Mutations in a nanobody designed against ferrous iron transport protein A

Target, ferrous iron transport protein A: MSNRAEKMKKILNQMRYGEKGRIVEIKTTGLRAKLMGMNIRIGKEVKMLAKQPLKGPVAIEVENAQTSLSQEMAKQIVVEV

Starting nanobody (VHH), numbered sequentially along the chain: QVQLQESGGGLVQPGGSLRLSCAASGFTSSIPIESWVRQAPGEGREWVSFIFPSNGKTYYADSVKGRFTIARDNVKNTLYLLMDSLKSDDTAVYYCAKLVKVDEYISRIYWGQGTQVTVSS

Computed backbone of the complex, before any changes:
Amino acid sequence: MSNRAEKMKKILNQMRYGEKGRIVEIKTTGLRAKLMGMNIRIGKEVKMLAKQPLKGPVAIEVENAQTSLSQEMAKQIVVEV
Amino acid sequence: QVQLQESGGGLVQPGGSLRLSCAASGFTSSIPIESWVRQAPGEGREWVSFIFPSNGKTYYADSVKGRFTIARDNVKNTLYLLMDSLKSDDTAVYYCAKLVKVDEYISRIYWGQGTQVTVSS
């Protein structure tokens, strides 16, 4: 088995409602500065607030700030749950 | 500043009906998506319905299809959720939410204060 069950990694858009995870990787460099300005960076805890159906954006919370990310951007953020 | 205010919640018996309203003020640009989102105690927020203001296209969660109707009055800038055949599982705080695009990948979400809907016999 290639993955350990105790420390599961997933991309952000795979988080369940209300689930918390810690950002461990941001795959894109192109939007990293903007994400950092919204306090979305490696080491921060993120909470999944809502997922808009039909491949719509996801709403997340980081340190009491709420942001909506497209599916494309959410797939670039890896969390450990 | 941008303000969203929900109203129309309350206590209702199973099988009952309610109409929620969301009045908006302070918006200076078009809103790409307008939504109703609910949160039951101890749970995450669930998208109940949304509407695209530009063409009126709508979405409903499977749990509310056939019972809830989203509608928008563009003149009054008011969003509605008509709820029929209410069940105890519909008990939640209902939020109106509006997404304003910041760029291709990021949108700002504006939330209202919420209105409580309680379905109990």

All structures and changes in binding described here are computational predictions, not laboratory measurements.

1. The binder mutation L99D, in CDR3, ranks about level with the starting design. It replaces a hydrophobic side chain with a short, negatively charged one. Neither sequence is placed on the target with confidence, so there are no reliable contacts to compare. The starting design remains the current lead.

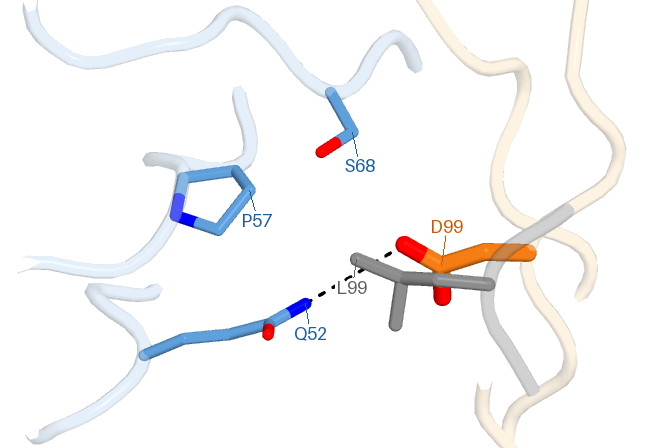
Binder mutation L99D, with the old side chain in gray, the new one in orange, and target Q52, P57 and S68 in blue. Only one of the repeated predictions is pictured each time, with dashes for its possible hydrogen bonds; a bond that most other predictions lack is treated as absent in the text.

2. I106N/S107K, in CDR3, ranks lower than the current lead and is not kept. A hydrophobic isoleucine becomes a polar amide, and a small serine becomes a long, positively charged lysine. The binding mode is uncertain both before and after, so contacts cannot explain the decline.

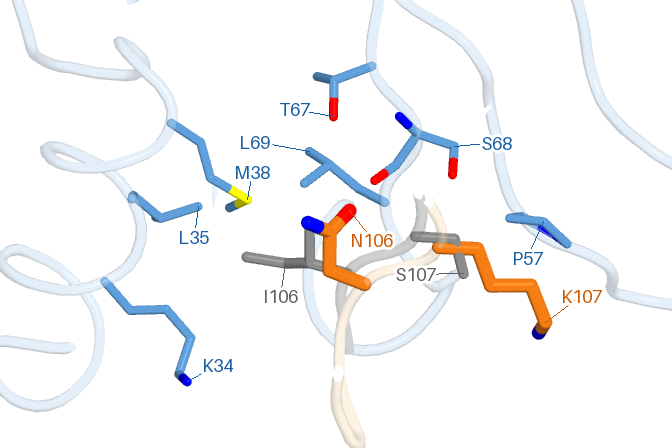
I106N/S107K with target residues including K34, M38, S68 and L69.

3. Y59F/I106Q, spanning CDR2 and CDR3, leaves the ranking essentially unchanged. Unlike the current lead, this variant has a defined position on the target. Binder F59 lies against target P53 and L54, while binder Q106 rests on target M38 and hydrogen-bonds to T67. These plausible contacts bring no clear predicted gain, and neither mutation is retained.

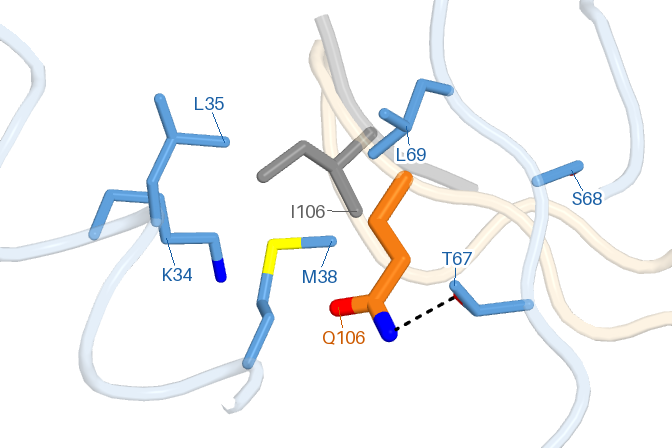
I106Q with target residues including M38 and T67.

4. Y105G, in CDR3, ranks higher and becomes the current lead. The nanobody now docks in a defined way, with the backbone of G105 hydrogen-bonded to that of target S70. Nearby, binder I106 sits against the target's helices, and binder I109 makes a backbone hydrogen bond with target Q66. Removing the bulky ring, or adding glycine's flexibility, may let CDR3 lie along the target strand that leads into S70.

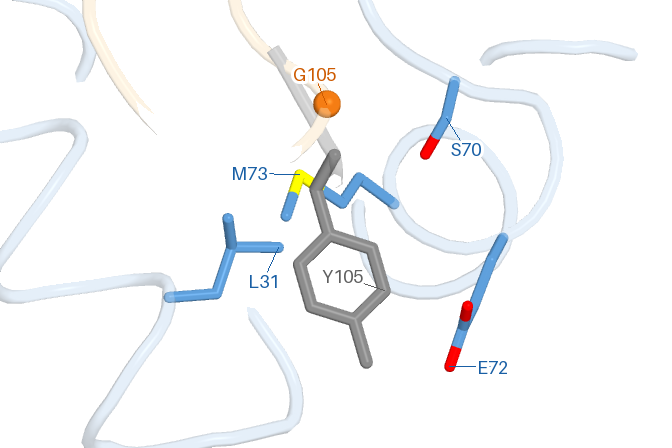
Y105G with target L31, S70, E72 and M73.

5. F50M/G105Q gives a predicted loss and is set aside. Binder Q105 keeps the backbone bond to target S70, adds packing against S70 and M73, and hydrogen-bonds to E72. In CDR2, however, the ring of F50 rests on target P57, whereas M50 only grazes target Q52. Losing either the aromatic packing or the glycine could outweigh the added contacts.

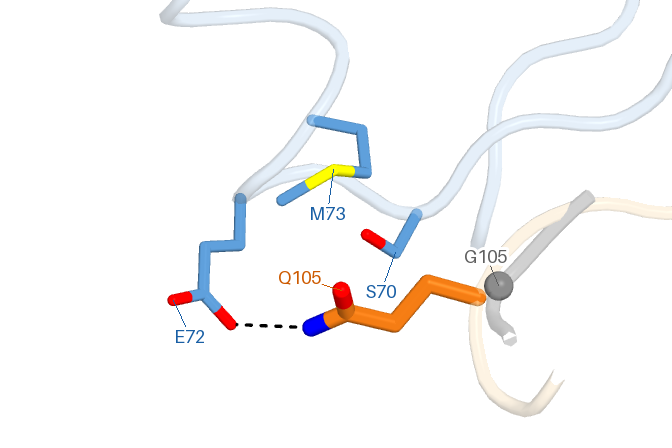
G105Q with target S70, E72 and M73.

6. I106W/I109K ranks far worse than the current lead. Before mutation, binder I106 nestles among target K34, M38, L69 and M73, and binder I109 covers target A59, Q66, T67 and S68. Afterwards, no reliable complex is predicted. Tryptophan may be too large for the first site, and lysine may bring an unpaired charge to the second, but their effects are not separated here.

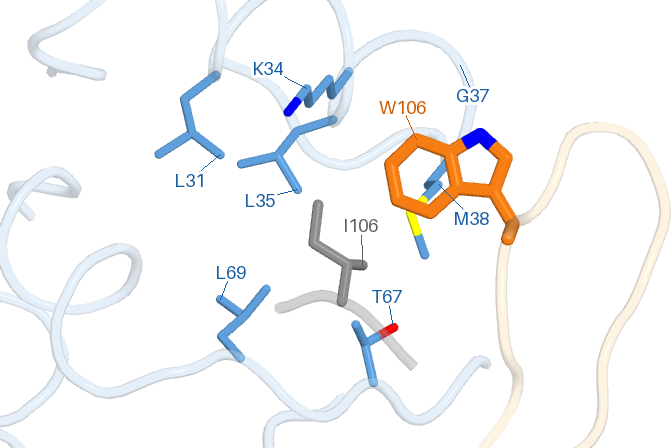
I106W laid onto the earlier design's pose, with target residues including L31, K34, L35, M38 and L69.

7. I106Q alone produces a large predicted loss. The isoleucine's packing against target K34, M38, L69 and M73 gives way to an uncertain binding mode, which suggests that this largely nonpolar patch suits a hydrocarbon much more than an amide. The same mutation carries no net penalty in variant 3, but there it comes with Y59F and is compared with a design that has no well-defined interface to lose. I106 stays.

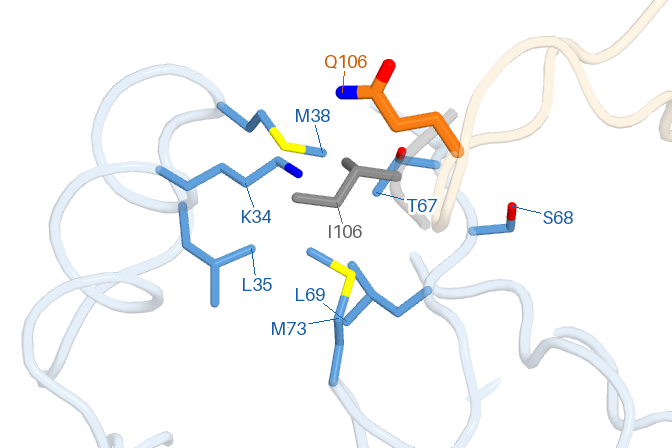
I106Q with target residues including K34, M38, L69 and M73.

8. D103A/I109L, in CDR3, ranks better, and both mutations pass into the current lead. Binder A103 still lies against target K34 but gives up the aspartate's salt bridge to it. Binder L109 preserves the backbone bond to target Q66 and packs against Q66 and T67, without the isoleucine's contacts to A59 and S68. These changes do not readily explain the predicted gain. The salt bridge may scarcely repay the cost of stripping water from its charges, or leucine may fit the strand more comfortably.

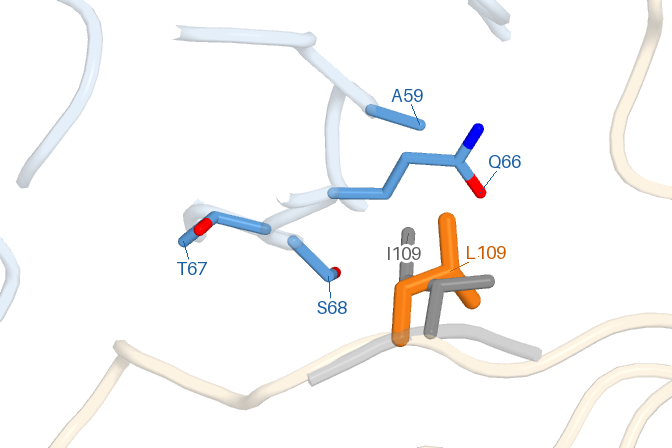
I109L with target A59, Q66, T67 and S68.

9. S29G/I33Q, in CDR1, brings a predicted gain and becomes the current lead. Binder Q33 hydrogen-bonds to target Q52, where I33 has no stable contact, and position 29 has none in either form. Elsewhere, binder Y59 gains packing on target P53, as does binder R108 on target M38. Binder R45 leaves target A50, and binder W47 and F50 lose their contacts with target P57. The new bond between the glutamines is a plausible contributor, although this wider shift and S29G may also matter.

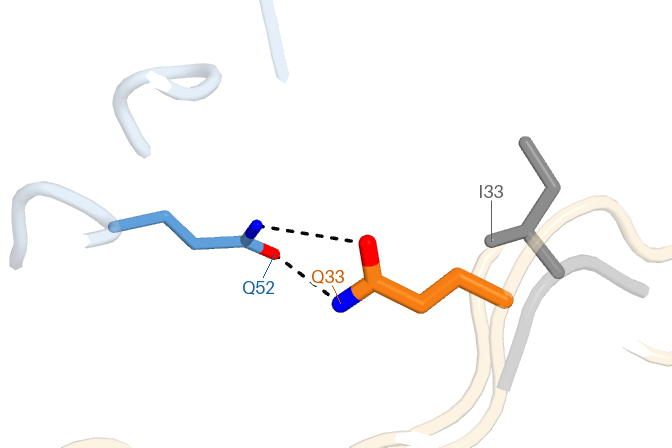
I33Q with target Q52.

10. G105A/R108D ranks far lower and is discarded. In the current lead, binder G105 bonds to the backbone of target S70, while binder R108 lies across target M38 and hydrogen-bonds to T67. The variant cannot be docked with confidence. Aspartate reverses the charge and lacks arginine's long aliphatic stem, and alanine restricts the loop's backbone, so either could be responsible.

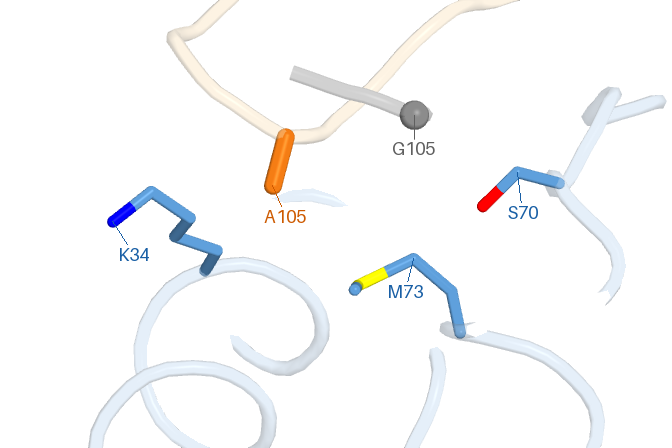
G105A laid onto the earlier design's pose, with target K34, S70 and M73.

11. A103Q/R108L/L109N results in a large predicted loss, leaving the current lead in place. The original residues contact target K34, M38, Q66 and T67, whereas the variant has no dependable placement. Leucine cannot reproduce the arginine's side-chain hydrogen bonding, and asparagine offers less nonpolar surface to the target strand than L109. The share of each mutation, including A103Q, is unresolved.

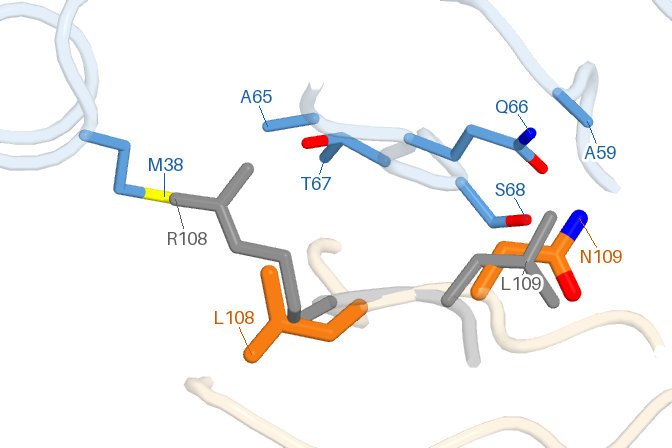
R108L/L109N with target residues including M38, A59, Q66 and T67.

12. Y59F/I106N/S107F ranks far below the current lead. Beforehand, binder Y59 meets target P53, binder I106 packs among target K34, L35, M38 and L69, and binder S107 pairs with the backbone of target S68. With the mutations, the binding mode becomes uncertain. A polar residue at 106 is a likely cause, given variant 7, though a phenyl ring at 107 could also crowd the paired backbones.

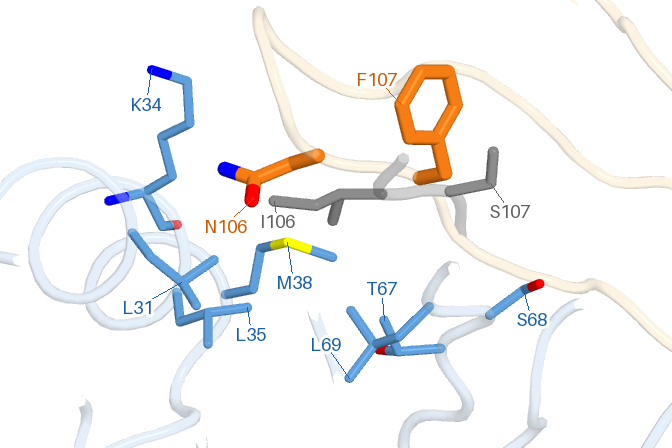
I106N/S107F laid onto the earlier design's pose, with target residues including L35, M38, S68 and L69.

13. With Y59S/I106D/S107Q, the predicted loss is again large, and nothing is carried forward. The complex is too uncertain to show what becomes of the original contacts. Aspartate at binder position 106 would place a charge against target L35, M38 and L69, which is probably costly. Serine at 59 also removes the ring that meets target P53, and glutamine adds bulk at 107.

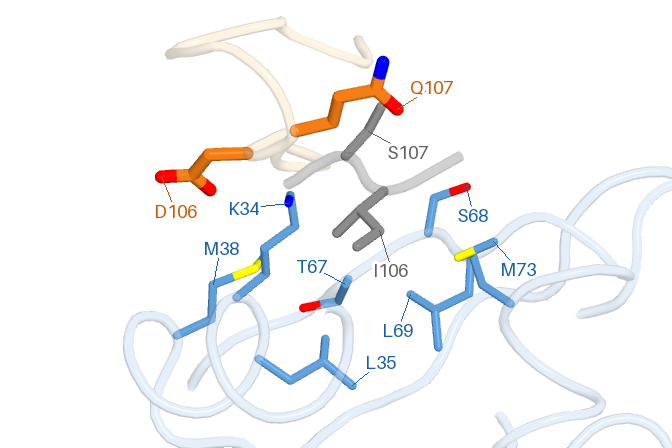
I106D/S107Q with target residues including L35, M38, S68 and L69.

14. G105A/R108N ranks worse and is not adopted. Binder A105 retains the backbone bond to target S70 and adds contact with M73. Binder N108, however, only brushes target M38 and Q66 and lacks the bond to T67, while binder I106 loses touch with target K34. Alanine at 105 is therefore compatible with docking. Because variant 10 differs only in having aspartate at 108, its steeper fall suggests that negative charge is particularly unwelcome there.

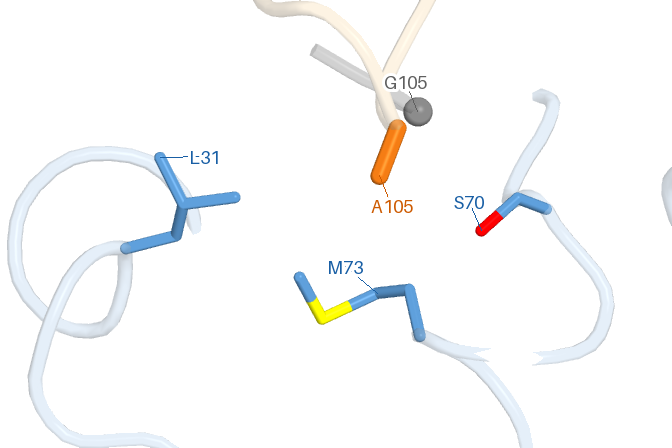
G105A with target L31, S70 and M73.

15. T58I, in CDR2, makes no appreciable difference to the ranking. Neither threonine nor isoleucine holds a stable contact with the target, consistent with a position outside the interface. The current lead keeps T58.

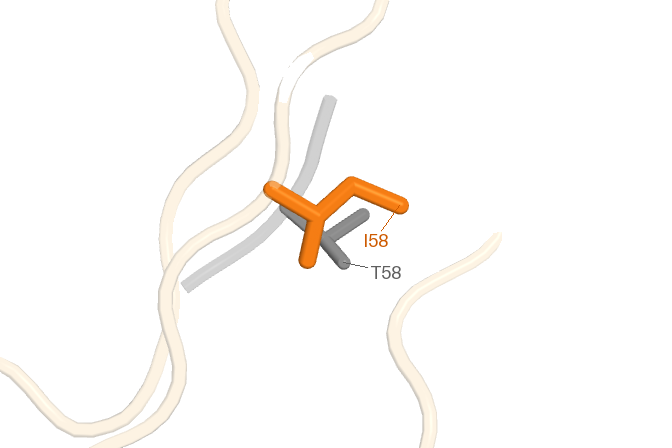
T58I, with no target residue close enough to be drawn.

16. A103G/S107T ranks much lower, so the current lead stands. Removing the methyl group at binder position 103 ends its contact with target K34. Binder T107 maintains the backbone bond to target S68, but the neighbouring R108 no longer rests on target M38. Glycine may loosen the loop, or the branched threonine may shift it. Either way, preserving the backbone bond at 107 is not enough to preserve the ranking.

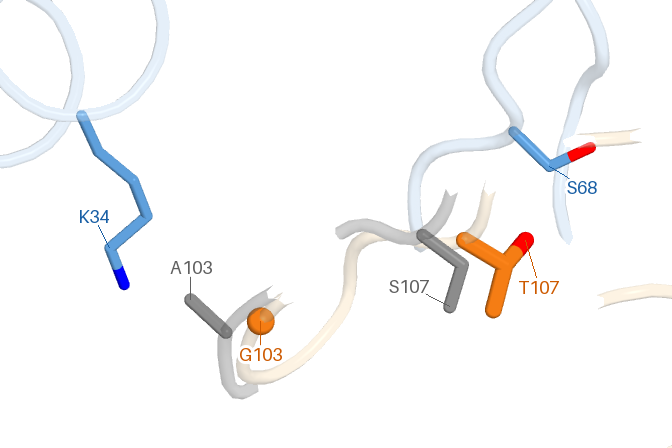
A103G/S107T with target K34 and S68.

17. S107T/R108I leads to a large predicted loss and is dropped. In the current lead, these binder residues engage target S68, T67 and M38, but the variant finds no reliable position. Isoleucine has neither the reach nor the hydrogen-bonding tip of arginine. S107T is shared with variant 16 and may also contribute, although it is not isolated in either case.

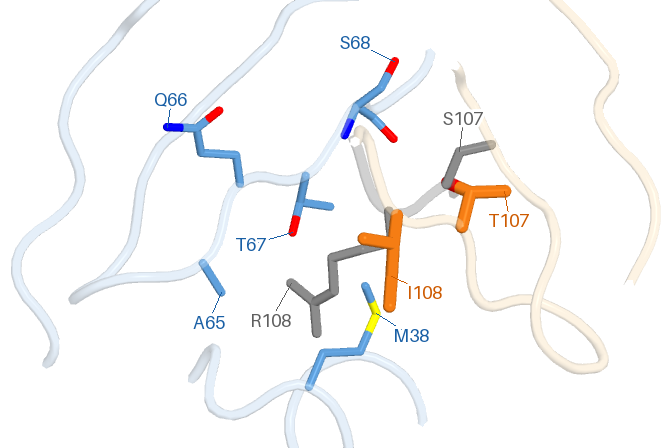
S107T/R108I laid onto the earlier design's pose, with target residues including M38, T67 and S68.

18. S30G/Q33E, in CDR1, ranks lower than the current lead and is not kept. Binder E33 still hydrogen-bonds to target Q52, and position 30 has no lasting contact before or after. Binder F50 gains packing on target P53, while binder R108 loses its packing on target M38. That loss, or the cost of partly burying a charge beside a neutral partner, may account for the result, though S30G cannot be excluded.

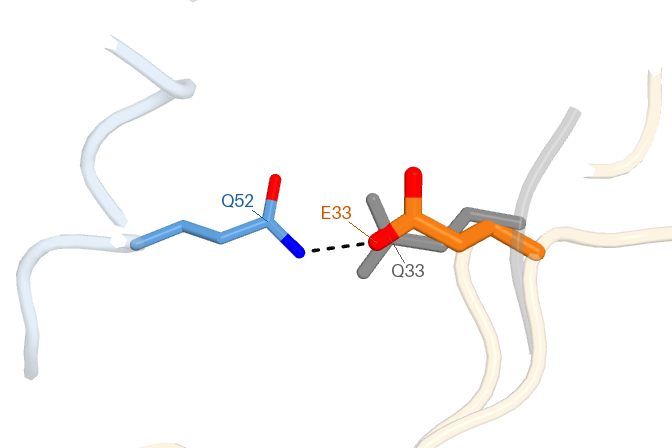
Q33E with target Q52.

19. P32A/F52R/L99T, with one mutation in each CDR, ranks higher and becomes the current lead. Binder position 32 remains without a stable contact, and binder R52 just reaches target Q52, where F52 has no regular partner. Binder T99 only skims target S68, against which L99 packs, and the framework residue W47 gains contact with target P53. These modest changes do not clearly explain the predicted gain, which may come indirectly from how the loops settle.

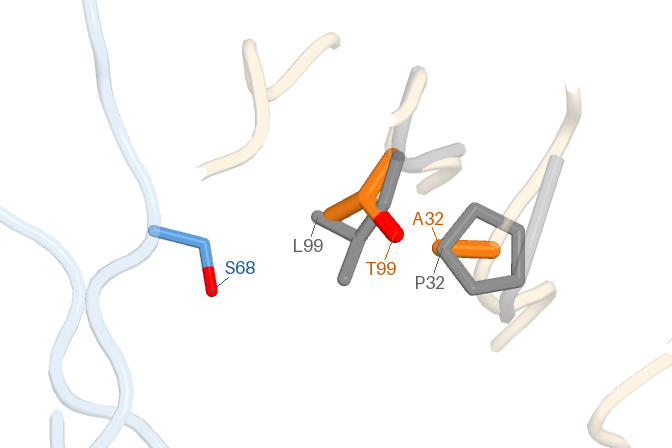
P32A/L99T with target S68.

The best design overall is variant 19, which carries S29G/P32A/I33Q/F52R/L99T/D103A/Y105G/I109L. It ranks far higher than the starting design, and its interface is predicted with moderate confidence.

Final sequence: QVQLQESGGGLVQPGGSLRLSCAASGFTGSIAQESWVRQAPGEGREWVSFIRPSNGKTYYADSVKGRFTIARDNVKNTLYLLMDSLKSDDTAVYYCAKTVKVAEGISRLYWGQGTQVTVSS

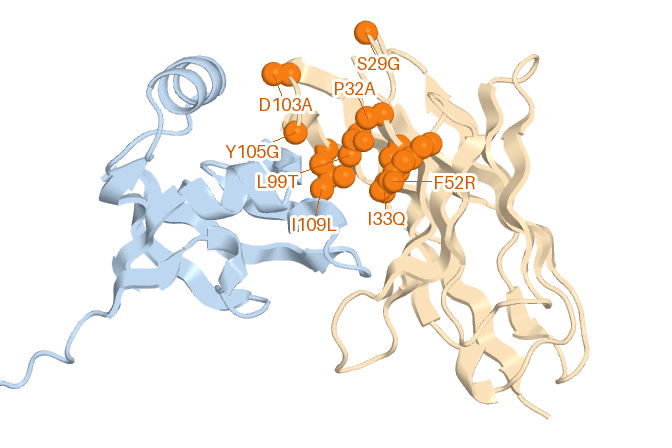
The whole final complex, with the target in pale blue, the binder in pale orange and side chains that differ from the start as orange spheres.

Against this target, the predictions favor a CDR3 that runs antiparallel to the target segment from Q66 to S70. The backbones of binder G105, S107 and L109 pair with target S70, S68 and Q66, respectively. Glycine is preferred to tyrosine at 105, and variants containing alanine or glutamine there also rank below their glycine-bearing leads. Serine is the safest choice at 107, although all its replacements come with other mutations.

The favored side chains connect this pairing to the target's helices. Binder position 106 calls for a medium-sized aliphatic residue, with isoleucine fitting against target L31, L35, M38 and L69. Position 108 appears to suit a long hydrogen-bond donor, as arginine both covers target M38 and bonds to T67. Binder V102 and A103 add small nonpolar contacts to target M38 and K34, respectively, while binder L109 lies over target A59, Q66 and T67 and framework W111 hydrogen-bonds to that Q66. At the second patch, target A50 to L54, the predictions favor a neutral amide at binder position 33 to meet target Q52, supported by the aromatic rings of binder W47, F50 and Y59.

The clearest things to avoid are a polar residue at binder position 106 and a negative charge at 108. Variants with several mutations also argue, less directly, against tryptophan at 106, larger residues at 107, shorter ones at 108, polar or charged ones at 109, glycine at 103 and glutamate at 33.